The target is Group-specific protein: MQTVEDYLSFLHTKGFKLSEEAQGFIMFGQGYTGASDGIVNAAIEATIKHQLQFDGSYFVALLERLKEEEITDKKSAKAFMRKLQA

The starting minibinder is: SNEFFAATPADQVRQYRAVLLYLAFLVGIRRPKTLDELRARLDDILGKYPGNPYVRDLRRAVRAEAARSASVEELAAAVRAEVRRRLRALDQ

This is the structural model for those sequences.
């Protein structure tokens, strides 16, 4: 499974260099919600695709929504968020 | 369209909680060094959701704290206290 650190590095190679504040908030939101690395990475991807940038408030709202839906695997998280953002 | 910005009360509360969490992070972990910078960051964050009545109320409260604060430390502490109070209220 790809860690949050690995995913952020991947994004950097694709031209998406998140600010130190954004990276810090991602770690804060993961700790607050208890989300796995896979869930966090899916939420980061969904946030960037929808907002065309990283938005911390949108990101953590997605993590909390996934928790409310009891979604714990990356595949289900991606499917849910794709449907939510359609 | 974006469900996060939907008009339902549940969506508005979810958005409000997210804003509270971001403010907690800002004043507790990633705090700007100066009073003017903190004021600007708070205005930016709280201004993103003009249609959310919970965020509007929070913005009013934070502006009052900003007007009373003489230092970045005072404002950060006041905002932290306000955010903690509101998060506790949401959890009940």

Every structure and binding outcome here comes from a computed prediction of the interface, and none from a measurement.

Is Y22E+F25Y favourable or unfavourable for binding? In the binder's second helix, Y22 hydrogen-bonds to target E21 and rests on target F25, while the binder's own F25 lies against target E21, G24, F25 and F28.

Favourable, by prediction, and this becomes the working design. E22 hydrogen-bonds to target S57 and contacts target F25 and G56, though it sits near the like charge of target D55. Y25 keeps most of the old ring's packing. The new hydrogen bond may help, but neither substitution can take the credit alone.

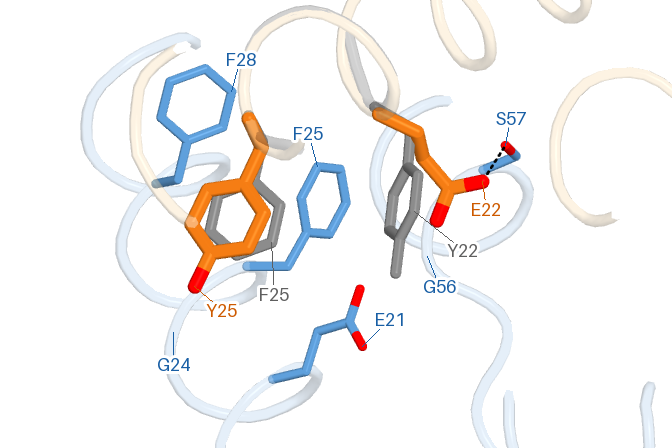
Y22E+F25Y beside target E21, G24, F25, F28, G56 and S57, with old side chains gray, new ones orange and target residues blue. The close-ups each come from a single predicted structure, whose polar contacts are dashed; the text goes by what most predictions agree on, which may be fewer bonds.

Does the binder attach better after R14E? R14, in the second helix, forms a salt bridge with target E68 and leans on the similarly charged target R65.

No, it is predicted to attach far less well, and R14 stays. The variant has no reliable modelled position on the target. Reversing the charge probably sets up repulsion with target E64 and E68.

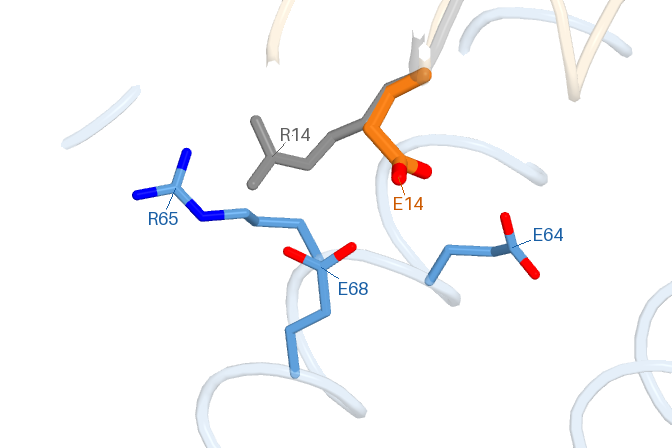
R14E overlaid on the working design's pose, with target E64, R65 and E68.

Does F4H+R41T make the binder less effective? F4, in its first helix, touches target Y58 and A61, and R41, in its third, makes a salt bridge with target E21.

Yes, predicted binding is far weaker, and the pair is dropped. No dependable complex emerges. A more polar ring on a hydrophobic patch, the loss of a charge pair, or both could be responsible.

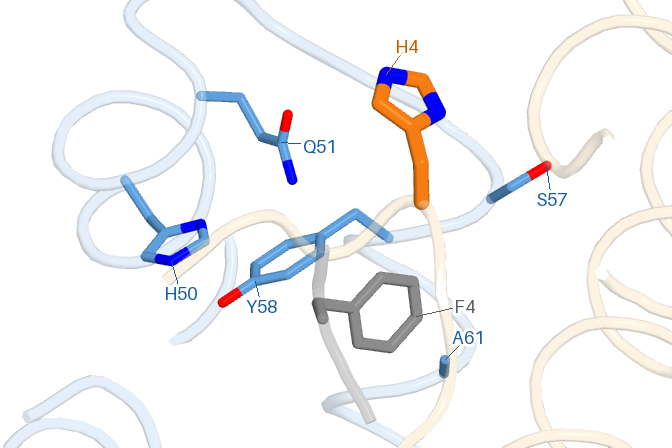
F4H overlaid on the working design's pose, with target H50, Q51, S57, Y58 and A61.

Would R41Y compromise the binder's hold? This time only the arginine that pairs with target E21 changes.

Yes, the expected hold is much looser, so R41 is kept. The variant's placement is uncertain, but tyrosine cannot form a salt bridge, which suggests that the positive charge matters here.

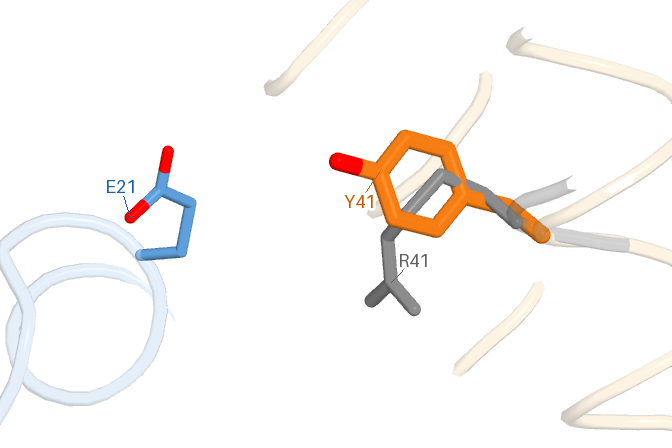
R41Y beside target E21.

Does R30Y favour or disfavour binding? In the working design, R30 of the second helix also lies against target E21 and forms a salt bridge with it.

It strongly favours predicted binding and is carried forward. Y30 still contacts target E21, without the charge pair. Elsewhere, binder N2 gains a hydrogen bond to target Q51 and binder A18 meets target A61, while some other packing is lost. A ring may seat the helix better, though the contacts do not clearly explain so large a gain.

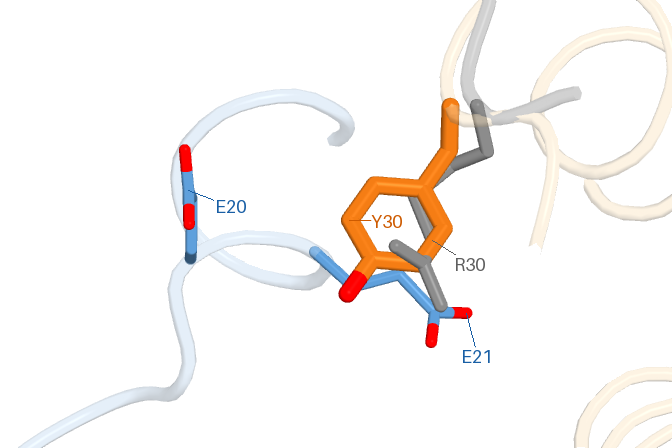
R30Y beside target E20 and E21.

Is attachment better after Y25V? Binder Y25 spreads over target E21, G24, F25 and F28 and now hydrogen-bonds to the backbone of target E21.

No, computed attachment is far poorer, and the tyrosine remains. No trustworthy pose is found. Valine is probably too short to cover this patch, and its side chain offers no hydrogen bond.

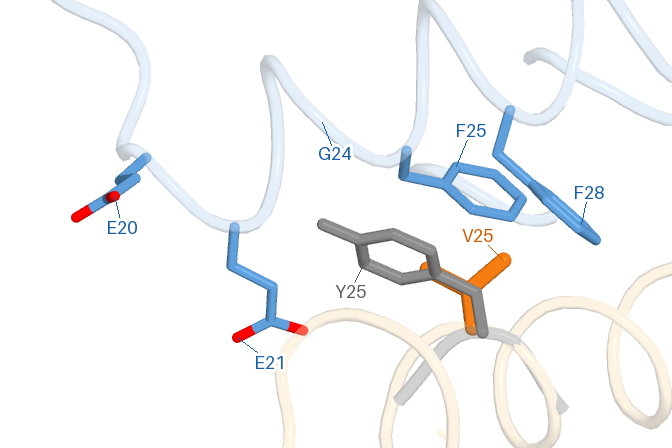
Y25V overlaid on the working design's pose, with target E20, E21, G24, F25 and F28.

Does F5L+R14E leave the binder less able to bind? F5, in its first helix, nestles against target Y58, A61 and L62, while binder R14 touches target R65 and pairs with target E68.

Yes, far less able in the prediction, which settles on no clear pose, and neither substitution is kept. R14E was already very damaging alone, so this design says little about leucine at position 5.

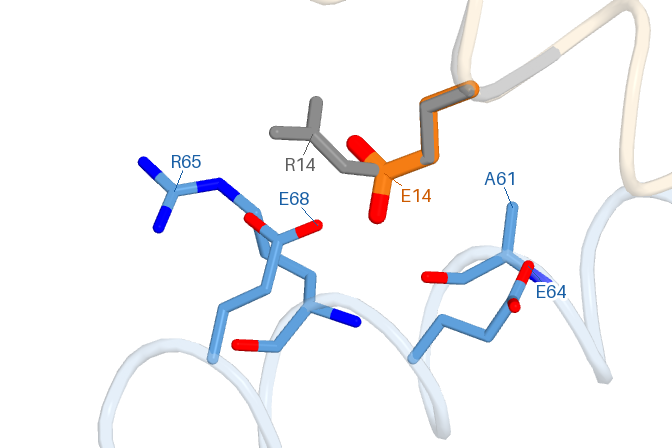
R14E overlaid on the working design's pose, with target A61, E64, R65 and E68.

Would L26R+Y49L loosen the binder's grip? L26, in its second helix, only grazes target E21. Y49, in a binder loop, contacts target S57 and hydrogen-bonds to the backbone of target Y58.

Yes, the modelled grip weakens greatly, and the working design stands. R26 forms a salt bridge with target E21, and binder D11 gains one with target R65, but L49 has no lasting contact. Losing the loop's polar attachment or crowding the area around target E21 may outweigh the new charge pairs.

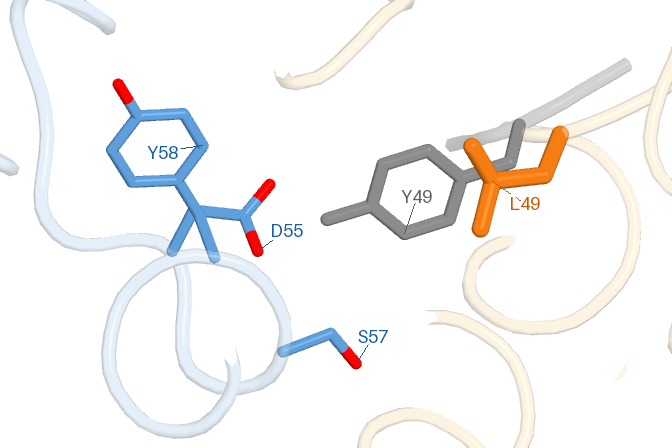
Y49L beside target D55, S57 and Y58.

Is I45A good or bad for binding? I45, in the binder's third helix, just brushes target S57.

Very bad, as computed, so I45 is retained. A45 makes no consistent contact with the target, and binder E22 loses its contact with target G56 and its closeness to target E21 and D55. The isoleucine may support the binding face from behind, in which case its bulk matters more than its light contact suggests.

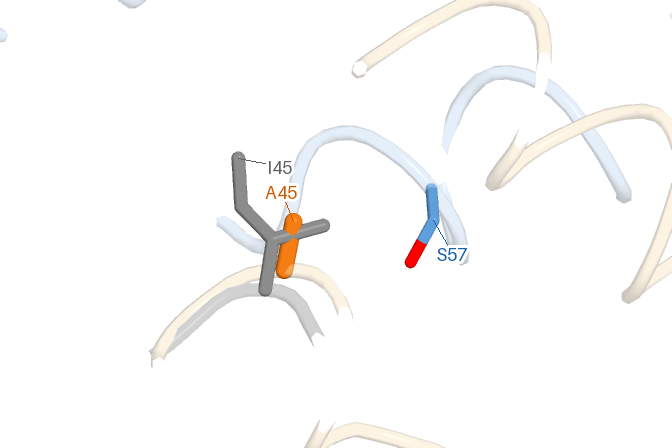
I45A beside target S57.

Does F5I+R41T help the binder attach? Binder F5 sits on target Y58, A61 and L62, and binder R41 holds its salt bridge with target E21.

No, it is expected to attach far less well, and both are discarded. I5 contacts target L84 and Q85 instead of the old patch, and T41 hardly reaches target E21. The lost salt bridge is a plausible cause, given R41Y, but the shift at position 5 may contribute too.

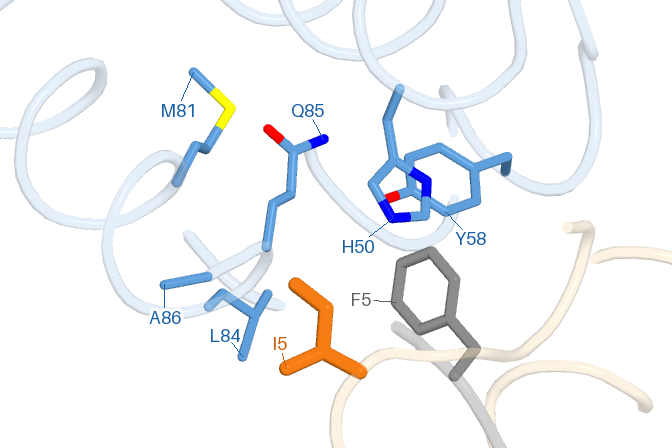
F5I with the old binder overlaid on the new pose, beside target H50, Y58, M81, L84, Q85 and A86.

Does Y49K render the binder less effective? Its loop tyrosine rests on target S57 and hydrogen-bonds to the backbone of target Y58.

No, it is predicted to bind more effectively, and K49 joins the working design. The lysine trades those contacts for a salt bridge with target D55, while binder K48 stops touching that residue. A positive charge probably suits this acidic target loop, especially with binder E22 nearby.

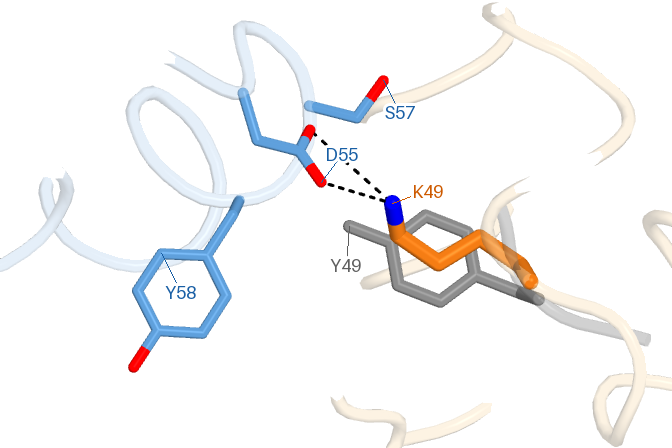
Y49K beside target D55, S57 and Y58.

Would Y25F+Y30R weaken the hold? Both binder tyrosines contact target E21, and Y25 also hydrogen-bonds to its backbone and covers target G24, F25 and F28.

Yes, the predicted hold is far weaker, with no well-defined complex, and both tyrosines stay. Undoing the favourable R30Y probably costs something, but this pair cannot separate that from the loss of the hydroxyl at position 25.

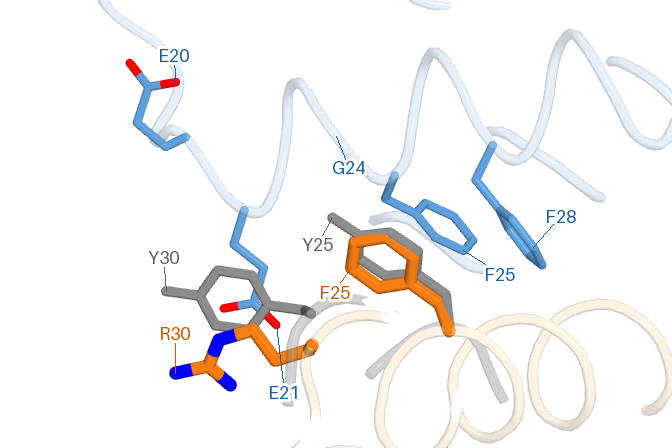
Y25F+Y30R beside target E20, E21, G24, F25 and F28.

Does the binder attach more firmly with Y30F? Its Y30 lies against target E21.

No, modelled attachment is about as before, and the working design keeps Y30. F30 contacts target E20 and E21. The ring seems to be what counts at this position, with the hydroxyl adding little.

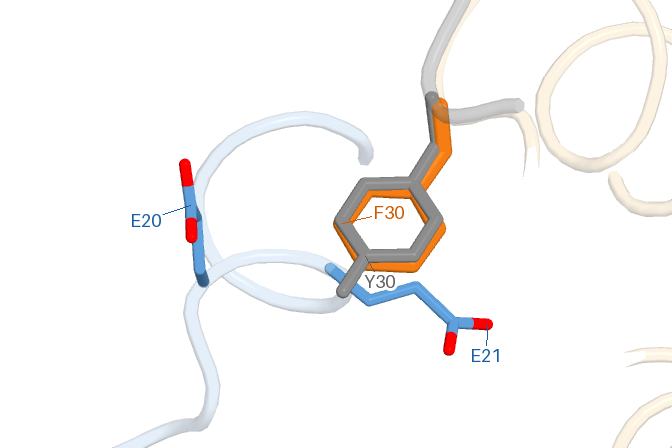
Y30F beside target E20 and E21.

Does R14H reduce the binder's effectiveness? Its R14 still pairs with target E68 while pressing against the positive target R65.

No, predicted binding is about equal, and R14 is left in place. H14 touches target A61 and hydrogen-bonds to its backbone, and binder R17 gains a hydrogen bond to target Y32. The salt bridge therefore looks replaceable, which supports repulsion as the trouble with R14E.

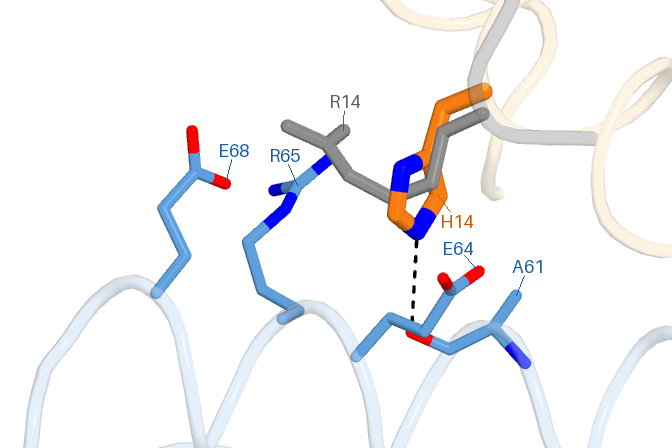
R14H beside target A61, E64, R65 and E68.

Would L26I compromise the grip on the target? Binder L26 makes only glancing contact with target E21.

Yes, the expected grip is weaker, so leucine stays. I26 sits more fully against target E21, and the contacts do not explain the loss. One possibility is that isoleucine, which branches next to the backbone, fits this helix less comfortably.

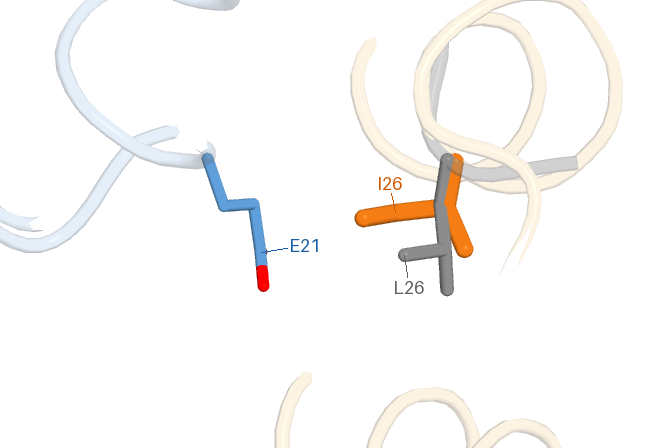
L26I beside target E21.

Is Y25F on its own favourable or unfavourable? Binder Y25 lays its ring on target E21, G24, F25 and F28 and hydrogen-bonds to the backbone of target E21.

Strongly unfavourable for predicted binding, and Y25 is kept. Phenylalanine touches the same target residues but lacks the hydrogen bond. Since only the hydroxyl is removed, that bond is the likely reason. The same chemical change is neutral at binder position 30, where the hydroxyl has no such partner.

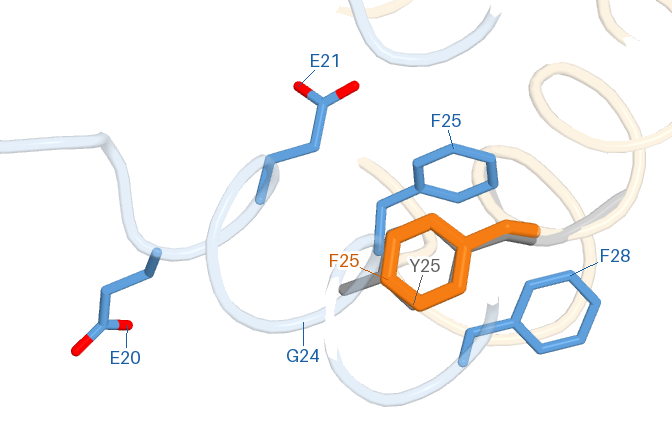
Y25F beside target E20, E21, G24, F25 and F28.

Does the binder attach better after Q15M? Q15, in its second helix, has no consistent contact with the target.

Yes, it is predicted to attach better, and M15 is adopted. The methionine reaches target S57 and Y58, while binder R14 no longer leans on target R65. A flexible, nonpolar side chain probably adds packing beside the target's aromatic ring that glutamine does not supply.

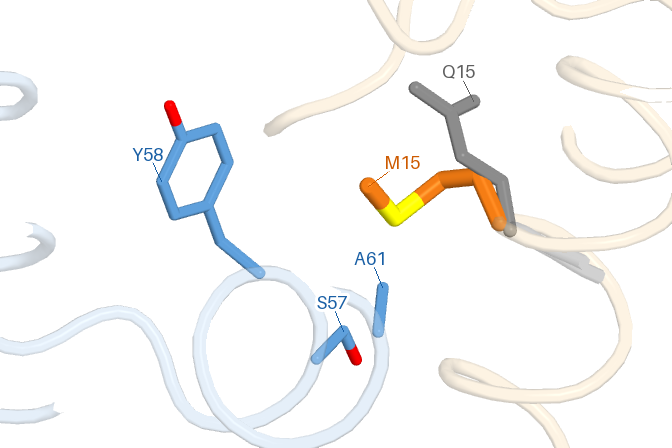
Q15M beside target S57, Y58 and A61.

The best design overall carries Q15M+Y22E+F25Y+R30Y+Y49K and is predicted to bind far better than the start, with a confidently modelled interface. Its sequence is: SNEFFAATPADQVRMYRAVLLELAYLVGIYRPKTLDELRARLDDILGKKPGNPYVRDLRRAVRAEAARSASVEELAAAVRAEVRRRLRALDQ

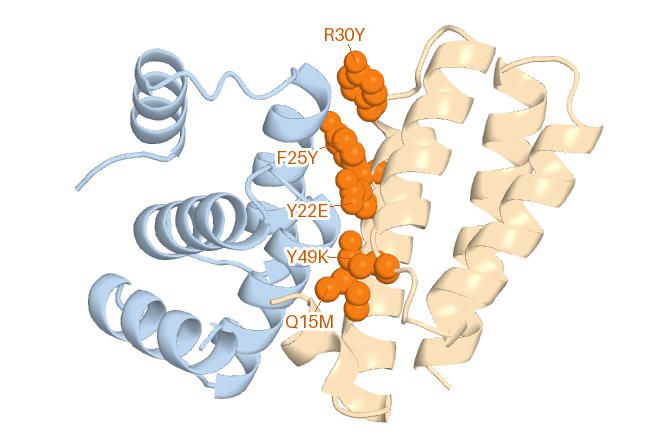
The whole final complex, with the target pale blue, the binder pale orange and side chains that differ from the start as orange spheres.

Against the target helix bearing E21, G24, F25 and F28, the predictions favour tyrosine at binder position 25, which combines ring packing with hydrogen bonding to the target backbone. They also favour an aromatic ring at binder position 30, either tyrosine or phenylalanine, and arginine at 41 to pair with target E21.

Around target D55, S57 and Y58, they favour a binder with lysine at 49 for a salt bridge and methionine at 15 for packing. Binder E22 hydrogen-bonds to target S57, and binder F4 and F5 cover the hydrophobic patch of target Y58, A61, L62 and L84, although none of these three positions is varied alone.

Binder position 14 accepts arginine or histidine, but the predictions argue against glutamate there, close to target E64 and E68. They also argue against removing the hydroxyl or ring at binder position 25, returning to arginine at 30, giving up the charge at 41, shrinking I45 to alanine or exchanging L26 for isoleucine. The last two suggest that even a residue with little direct contact can matter to predicted binding.